# Reading a helical interface, one mutation at a time

Let me introduce our target: a dinitrogenase iron-molybdenum cofactor biosynthesis protein from Bacteroidota, possibly one domain of it. Against it we have a 92-residue minibinder. Here are the two chains.

Target: MKIAFAIQKQEGWDSIINSRFGRTENFALYDEKSDSFSYKSNEENVDAGHGAGIQASQIVVNFGAEVVITGGSYGPKAFDVLKAAKIKTFSQVGEITLKEAYKNFKANKYSETLESDK

Starting binder: SEEEEEEEELEEEVLYFLMIILAILQQLKDKYSEEELEELRYRLQYIYAKGGKGKSPEEFKEIIEREVEKNGSKSQKEMLKEIMRELAELMQ

Modelled complex:
Amino acid sequence: MKIAFAIQKQEGWDSIINSRFGRTENFALYDEKSDSFSYKSNEENVDAGHGAGIQASQIVVNFGAEVVITGGSYGPKAFDVLKAAKIKTFSQVGEITLKEAYKNFKANKYSETLESDK
Amino acid sequence: SEEEEEEEELEEEVLYFLMIILAILQQLKDKYSEEELEELRYRLQYIYAKGGKGKSPEEFKEIIEREVEKNGSKSQKEMLKEIMRELAELMQ
């Protein structure tokens, strides 16, 4: 399974999850099959006035993610793009380590997000 | 100005529409070759770059349909038909 995380800095398992999806500094992709991380910078969108959520969604879609996890919520347009791509969305996990978020996800402690935050 | 704000909103709406279409297109990877997906992706992005600014999502949809019907391969026409069905379901 390939799982994308909205993260602040690229620090592997020690990466801190970002509450912001569209304006997160980076995305990490964890590939469970290879036990490896890939990263994409999103820094050009950190201060964007418009379209940050849409652009961030495109990064996650192009990354090949099957699941995405963010510390806060998704904007409505970002959520629609991710849903159209059949990516399972998880949110409200807080600004914890990627390791903790992954552990909790695998333990089924998070529910799939079925609605955007307006 | 108000005209500039309306144009920016339309550009964002058309970009959003394009991103939905591209997301749906990616879901056809089990039915079509990577080459076929790339060809349609390039065509859609080209249509957006040449004529997406200042259009409504409906106008942009019409442009896509016209261009693919006129100039698209058989597989591009089939993929677009599937995309538009899925898009209609998502937008209801």

One caution first: a structure prediction model supplies every structure here and judges every interface, so nothing you hear about binding has been measured.

## The site and the starting contacts

The target offers two helical stretches. One carries Ile54, Gln58 and Val61; the other runs from Lys77 through Asp80 and Val81 to Ala84 and Ala85, with Lys86 in the loop just after. It is a greasy surface with charges around it.

The binder answers mostly with helix 1. Glu12 forms a salt bridge with the target's Lys77. Leu15, Tyr16, Met19 and Ile20 cover the middle, Ala23 sits against Ala84 and Ala85, and Gln27 reaches Ala85 and Lys86. Helix 4 adds Leu90 against Ala84, and Glu86 in a salt bridge with Lys86. We change this binder step by step, always starting from the best design so far. Try to guess each outcome.

## Where helices 1 and 4 meet Ala84

Trial 1 is Ile20Glu + Gln27Ile. In the binder, Ile20 packs against the target's Asp80, Val81 and Ala84, while Gln27 packs on Ala85 and Lys86 and hydrogen-bonds to the backbone of Ala85. Relative to the best design so far, the predicted affinity is lowered, and by a lot. The starting design stays. The model no longer places either new side chain with confidence. A likely reason is that Glu20 brings a negative charge to a greasy patch beside Asp80, but the two mutations can't be separated.

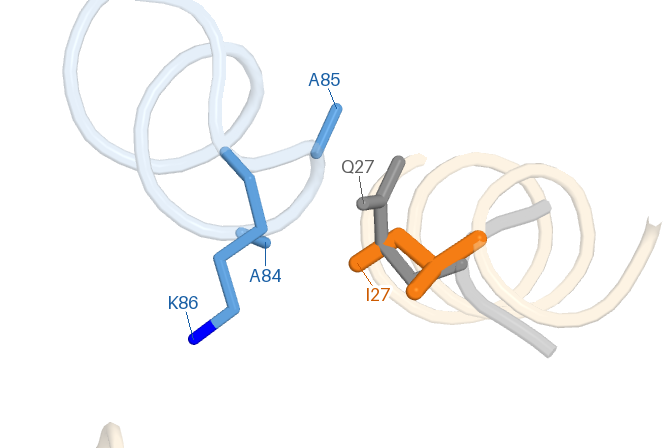
Close-up of Gln27Ile, with the old side chain in gray, the new one in orange and the target's Ala84, Ala85 and Lys86 in blue. Only one of the repeated predictions is pictured each time, with dashes for its possible hydrogen bonds; the text goes by what most predictions agree on, which may be fewer bonds.

Trial 2 is Ala23His + Glu86Tyr. Ala23 nestles against the target's Ala84 and Ala85, and Glu86 holds its salt bridge with Lys86. Relative to the best design so far, this pair probably binds much worse, according to the model. We keep the starting design. Neither new residue settles into a dependable position. Histidine is far bulkier than alanine, and tyrosine can't replace the lost negative charge; either could plausibly contribute.

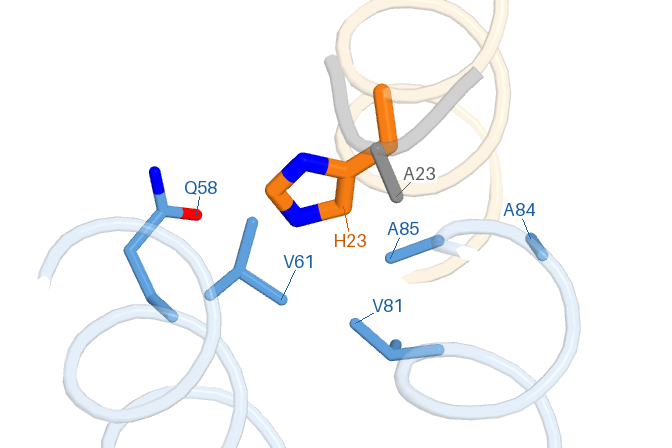
Close-up of Ala23His, with the target's Gln58, Val61, Val81, Ala84 and Ala85.

Trial 3 is Arg41Gln + Leu90Phe. Arg41, on helix 2, has no steady contact with the target; Leu90 rests on Ala84. Looking at the pair, the predicted binding verdict is favorable, so it becomes the best design so far. Gln41 still touches nothing steadily, while Phe90 now covers the target's Asp80, Lys83 and Ala84. The larger aromatic surface is the likelier source of the gain, though no variant tests it alone.

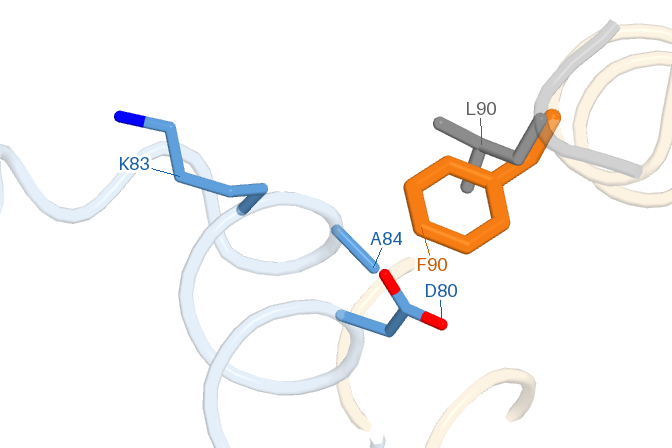
Close-up of Leu90Phe, with the target's Asp80, Lys83 and Ala84.

## The Lys77 end, and helix 4 opposite

Trial 4 is Glu12Gln + Tyr16Phe. Glu12 packs on the target's Ile54 and bridges to Lys77. Tyr16 lies over Ile54, Lys77 and Asp80, with a hydrogen bond to Asp80. It seems that this variant binds the target less strongly than the best design so far, by the model's estimate, and it is set aside. Phe16 still packs well, even reaching Val81, but the hydrogen bond is gone. Gln12 has no steady contact, and neighboring Leu15 loses Ile54. Glutamine has no charge to offer Lys77, which may account for part of the loss.

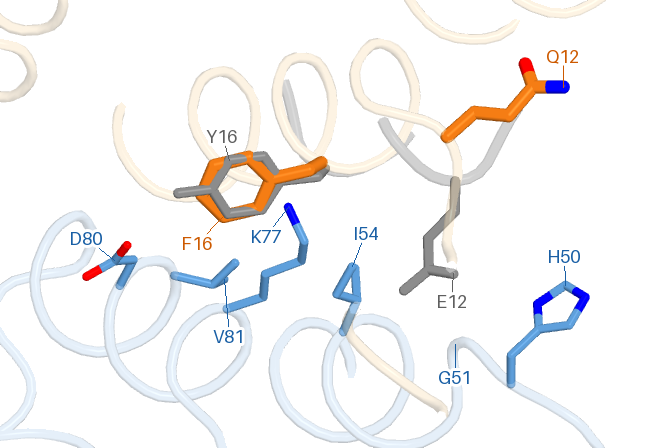
Close-up of Glu12Gln + Tyr16Phe, with the target's His50, Gly51, Ile54, Lys77, Asp80 and Val81.

Trial 5 is Glu12Thr + Phe90Gly. Glu12 again brings its salt bridge to Lys77 and its packing on Ile54; Phe90 brings its cover over Asp80, Lys83 and Ala84. Due to this pair, the predicted interaction is badly undermined, and the best design is unchanged. The model can't fix either residue in place. Threonine is uncharged and glycine has no side chain, so both ends of the interface probably lose something, in shares we can't assign.

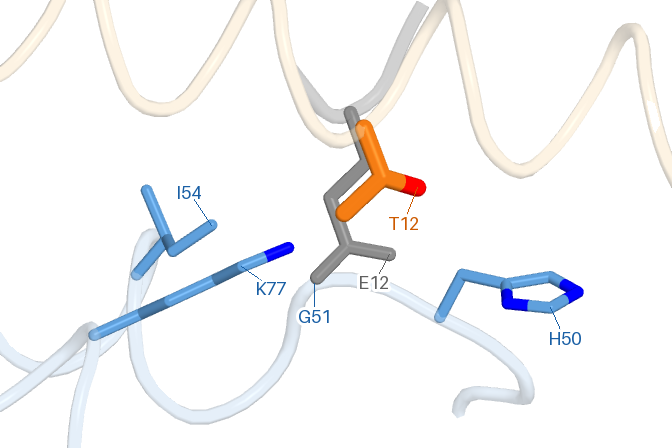
Close-up of Glu12Thr, with the target's His50, Gly51, Ile54 and Lys77.

## The middle of helix 1

Trial 6 is a single mutation, Ile20Tyr. Ile20 packs on the target's Asp80, Val81 and Ala84. Consider the swap to a bulky aromatic: relative to the best design so far, the predicted affinity is greatly lowered. The isoleucine stays. Tyr20 finds no reliable placement. Tyrosine is larger and carries a polar hydroxyl, and this spot probably can't accommodate it.

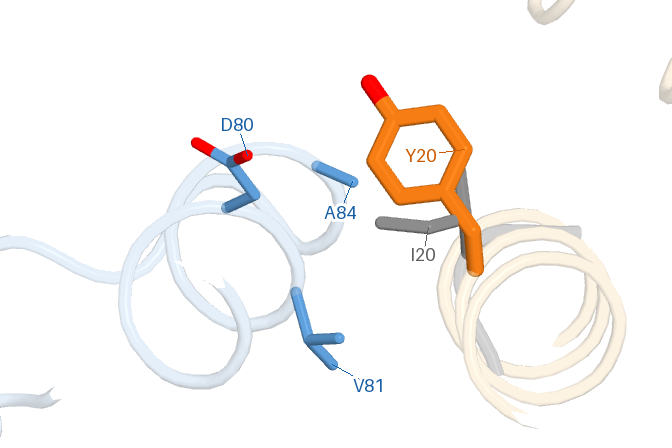
Close-up of Ile20Tyr, with the target's Asp80, Val81 and Ala84.

Trial 7 is Ala23Val, a gentle-looking change. Ala23 packs on the target's Ala84 and Ala85. Relative to the best design so far, Ala23Val probably binds worse, in the model's view, so alanine is kept. Val23 has no well-defined position. Since valine is just as greasy as alanine, its extra bulk is the natural suspect.

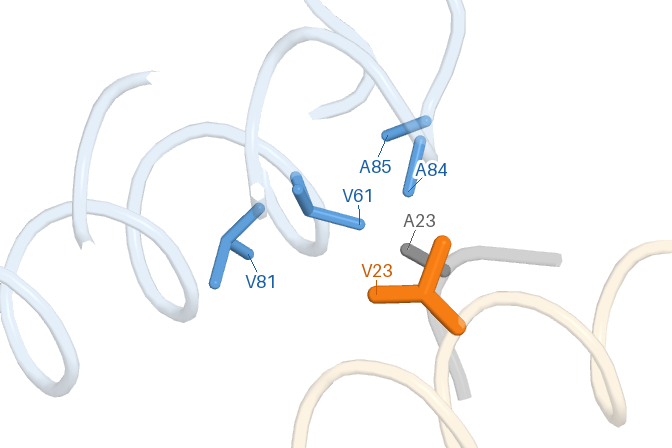
Close-up of Ala23Val, with the target's Val61, Val81, Ala84 and Ala85.

Trial 8 is Met19Pro. Met19 spans the target's two helical stretches, touching Ile54, Gln58 and Val81. Looking at Met19Pro, the predicted binding verdict is unfavorable, and methionine remains. No trustworthy contacts emerge for Pro19. Proline tends to disrupt a helix from within, so the damage may extend beyond this one side chain.

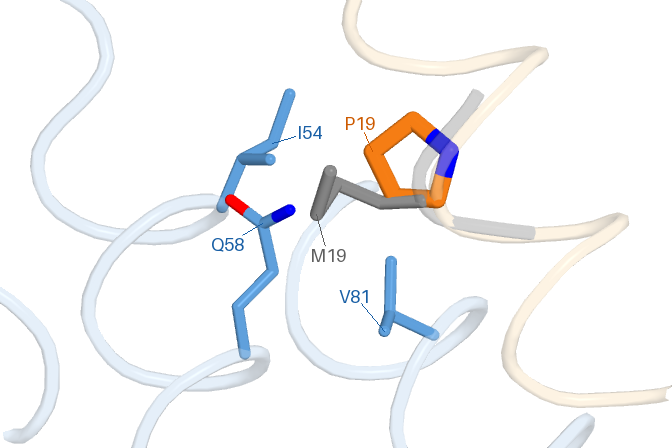
Close-up of Met19Pro, with the target's Ile54, Gln58 and Val81.

Trial 9 is Ile24Ser + Gln27Glu. Ile24 only grazes the target's Ala84; Gln27 packs on Ala85 and Lys86 and hydrogen-bonds to the backbone of Ala85. It seems that this variant binds the target far less strongly than the best design so far, again as a prediction. It is dropped. Neither new side chain is placed with confidence. On charge alone, Glu27 ought to suit Lys86, so the contacts don't explain this result.

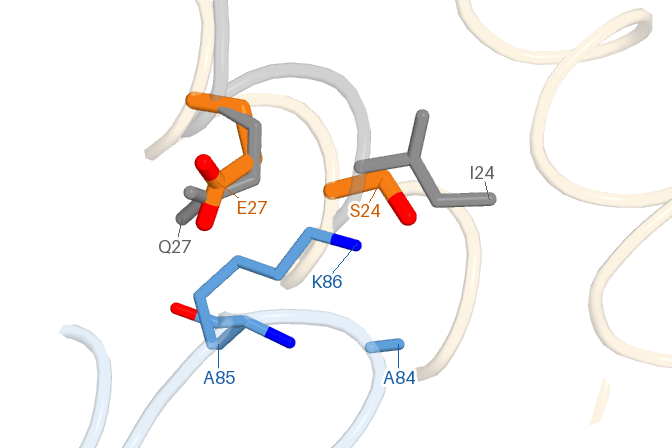
Close-up of Ile24Ser + Gln27Glu, with the target's Ala84, Ala85 and Lys86.

## Around Gln58, Asp80 and Lys86

Trial 10 is Tyr16Leu + Met19His. Tyr16 packs on the target's Ile54, Lys77 and Asp80 and hydrogen-bonds to Asp80; Met19 packs on Ile54, Gln58 and Val81. Due to this pair, the predicted interaction is strongly reinforced, and we have a new best design so far. Yet some contacts disappear: Leu16 keeps only Ile54 and Lys77, and Ile20 lets go of Asp80 and Val81. In return, His19 packs on Ile54 and Gln58 and hydrogen-bonds to Gln58, while Glu12 gains a hydrogen bond to the backbone of Gly51. A polar partner for Gln58 may help, but the contacts don't fully explain so large a gain, or say which mutation earns it.

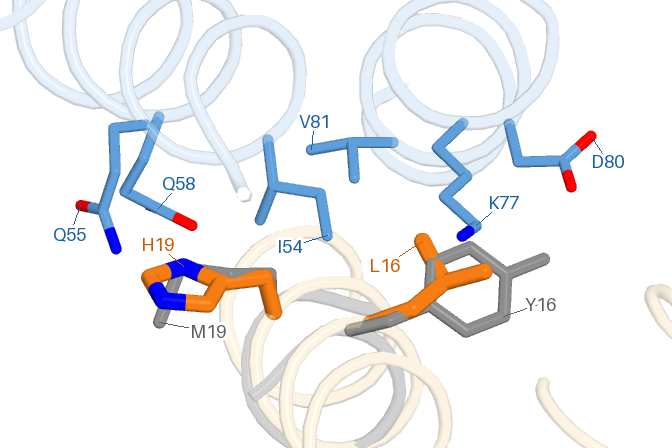
Close-up of Tyr16Leu + Met19His, with the target's Ile54, Gln55, Gln58, Lys77, Asp80 and Val81.

Trial 11 is Glu86Asn + Phe90Tyr. By now Glu86 merely brushes the target's Lys86, while Phe90 packs on Asp80, Lys83 and Ala84. Consider the pair: relative to the best design so far, the predicted affinity is lowered by a wide margin. Phe90 and Glu86 stay. Asn86 has no steady contact. Tyr90 keeps Lys83 and Ala84 and gains a hydrogen bond to the backbone of Asp80, but no longer packs on Asp80. That modest change doesn't account for the size of the drop.

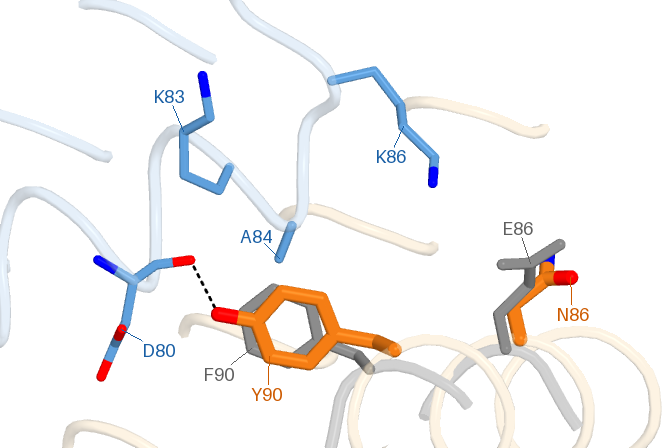
Close-up of Glu86Asn + Phe90Tyr, with the target's Asp80, Lys83, Ala84 and Lys86.

Trial 12 is Gln27Arg alone. Gln27 packs on Ala85 and Lys86 and hydrogen-bonds to the backbone of Ala85. The mutation sets a positive charge near the target's Lys86, so think before you guess. Relative to the best design so far, Gln27Arg probably binds better, says the model, and it is carried forward. Arg27 hydrogen-bonds to the backbone of Ala84 and still packs on Ala85 and Lys86, despite the like charge. Arginine's long side chain may gain enough from those contacts to offset the repulsion.

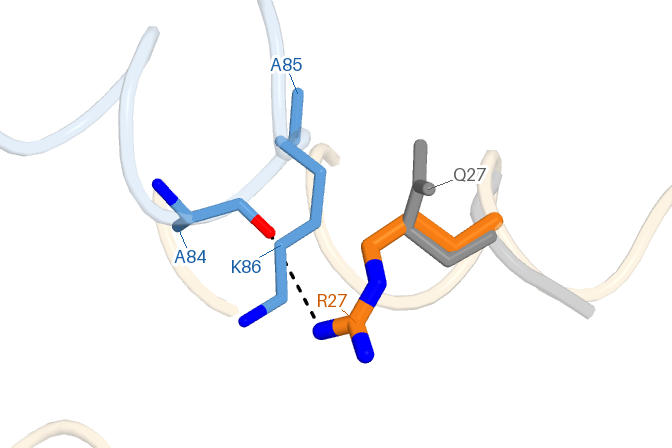
Close-up of Gln27Arg, with the target's Ala84, Ala85 and Lys86.

Trial 13 is Ala23Arg + Ile24Ala. Ala23 now packs on the target's Val61 as well as Ala84 and Ala85; Ile24 still only skims Ala84. Looking at this pair, the predicted binding verdict is strongly unfavorable, and the best design holds. The model commits to no position for either residue. Arginine is long and charged where a small, greasy residue had been, which probably hurts, though Ile24Ala may contribute.

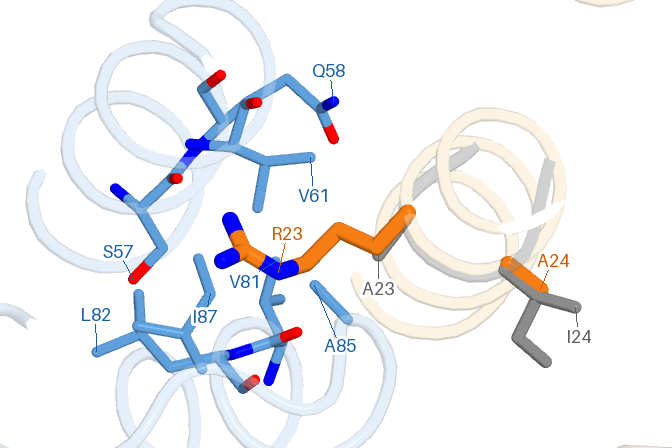
Close-up of Ala23Arg + Ile24Ala, the variant laid onto the earlier design's pose, with the target's Ser57, Gln58, Val61, Val81, Leu82, Ala85 and Ile87.

## Helix 1 again, and the outer positions

Trial 14 is Leu15Phe + Lys74Pro. Leu15 packs on the target's Ile54; Lys74, on helix 4, has no steady contact. It seems that this variant binds the target about as strongly as the best design so far, as far as the model can tell, so nothing is carried forward. Phe15 keeps Ile54 and adds Gln55, and Pro74 touches nothing steadily. One greasy side chain probably does the job of another here.

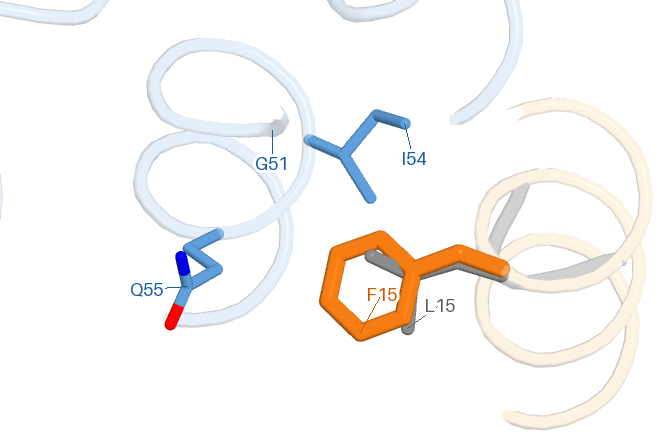
Close-up of Leu15Phe, with the target's Gly51, Ile54 and Gln55.

Trial 15 is Glu78Arg, a full reversal of charge on helix 4, at a residue with no steady target contact. Due to Glu78Arg, the predicted interaction is essentially undisturbed, and the best design stays as it is. Arg78 makes no steady contact either, so the charge is probably too remote to matter.

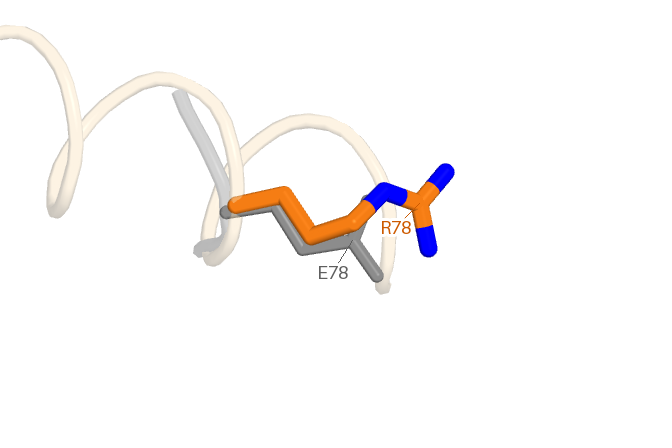
Close-up of Glu78Arg, with no target residue close enough to be drawn.

Trial 16 is Glu12Asp + Arg27Lys, two swaps that preserve charge. Glu12 packs on the target's His50, Ile54 and Lys77, bridges to Lys77 and hydrogen-bonds to the backbone of Gly51. Arg27 packs on Ala85 and Lys86 and hydrogen-bonds to the backbone of Ala84. Consider the pair: relative to the best design so far, the predicted affinity is sharply lowered, and both originals stay. The whole pose shifts. Asp12 loses all its steady contacts; Lys27 keeps its packing, but not the hydrogen bond. Aspartate is shorter than glutamate and may fall short of Lys77, though the blame can't be divided.

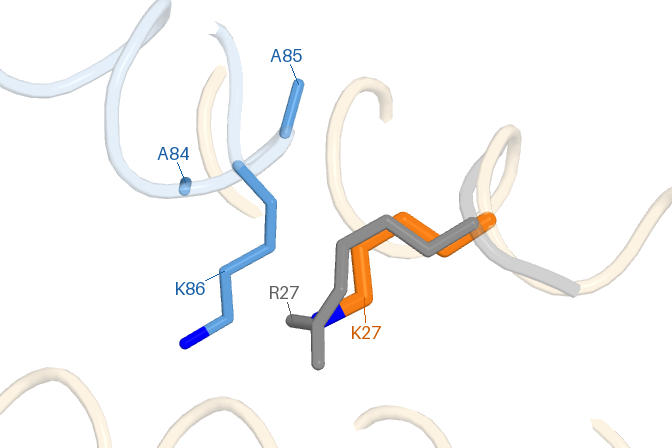
Close-up of Arg27Lys, with the target's Ala84, Ala85 and Lys86.

Trial 17 is Leu22Met + Gln26Val. Leu22 packs on the target's Gln58, and Gln26 on Val61. Relative to the best design so far, the pair probably binds about the same, on the model's reading, and is not adopted. Met22 and Val26 keep those same contacts, which fits the flat result.

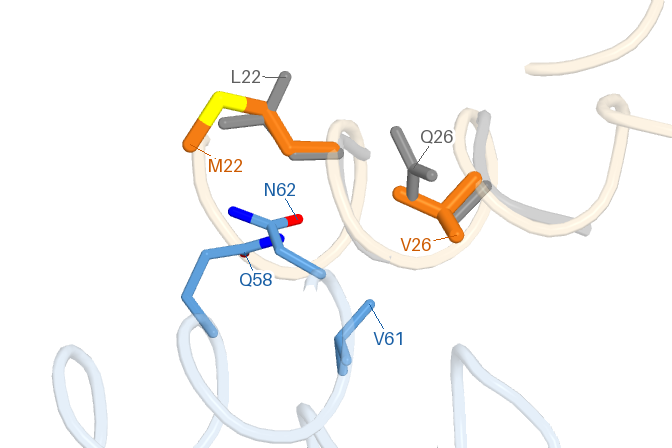
Close-up of Leu22Met + Gln26Val, with the target's Gln58, Val61 and Asn62.

Trial 18 is Ile21Leu + Gln41Arg. Ile21 has no steady target contact, and Gln41 just brushes Asn62. Looking at the two together, the predicted binding verdict is neutral, and the best design is retained. Neither Leu21 nor Arg41 makes a steady contact, so there was probably little to lose.

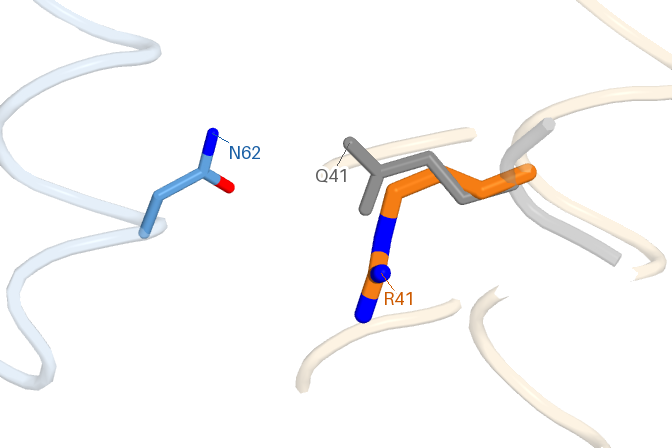
Close-up of Gln41Arg, with the target's Asn62.

## The design we end with

The overall best is the design from trial 12. It carries Tyr16Leu, Met19His, Gln27Arg, Arg41Gln and Leu90Phe, and is predicted to bind far better than the starting binder.

Final binder: SEEEEEEEELEEEVLLFLHIILAILQRLKDKYSEEELEELQYRLQYIYAKGGKGKSPEEFKEIIEREVEKNGSKSQKEMLKEIMRELAEFMQ

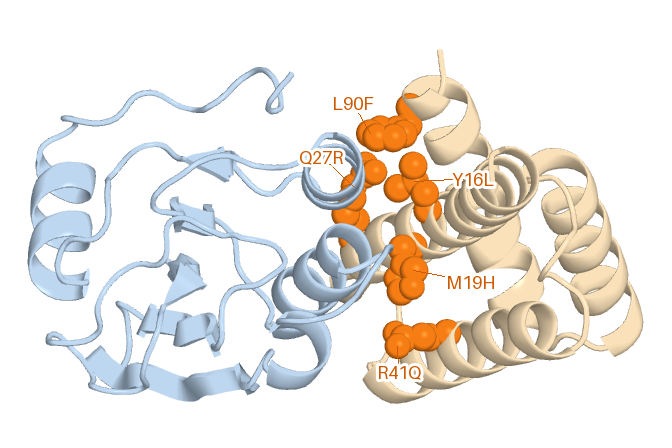
The whole final complex, with the target in pale blue, the binder in pale orange and the side chains that differ from the start as orange spheres.

## What this target wants from a binder

The predictions favor one helix laid along both helical stretches of the target, supported by an aromatic from helix 4.

At position 12, they favor glutamate, long enough and negative enough for the target's Lys77. Glutamine, threonine and aspartate all came with losses, though always alongside another mutation. At 16 and 19, they favor leucine and histidine as a pair; their separate merits are unknown. Proline at 19 is one to avoid.

Position 20 favors isoleucine: tyrosine alone cost a lot, and glutamate was part of a costly pair. Position 23 favors a small residue. Valine alone was worse, and histidine and arginine each appeared in pairs that did far worse, so keep alanine against Ala84 and Ala85.

At 27, arginine is favored over glutamine, even beside Lys86. Don't assume lysine will do the same job; it was tried only with Glu12Asp. At 90, phenylalanine looks best, with glycine and tyrosine both found in losing pairs, so that preference is likely rather than isolated.

Positions 15 and 22 appear to accept a different greasy side chain, and 26 accepts valine for glutamine. Changes at 21, 41 and 78, where contact is slight or absent, offer little. Spend your effort where the binder meets the target, and match size as carefully as charge.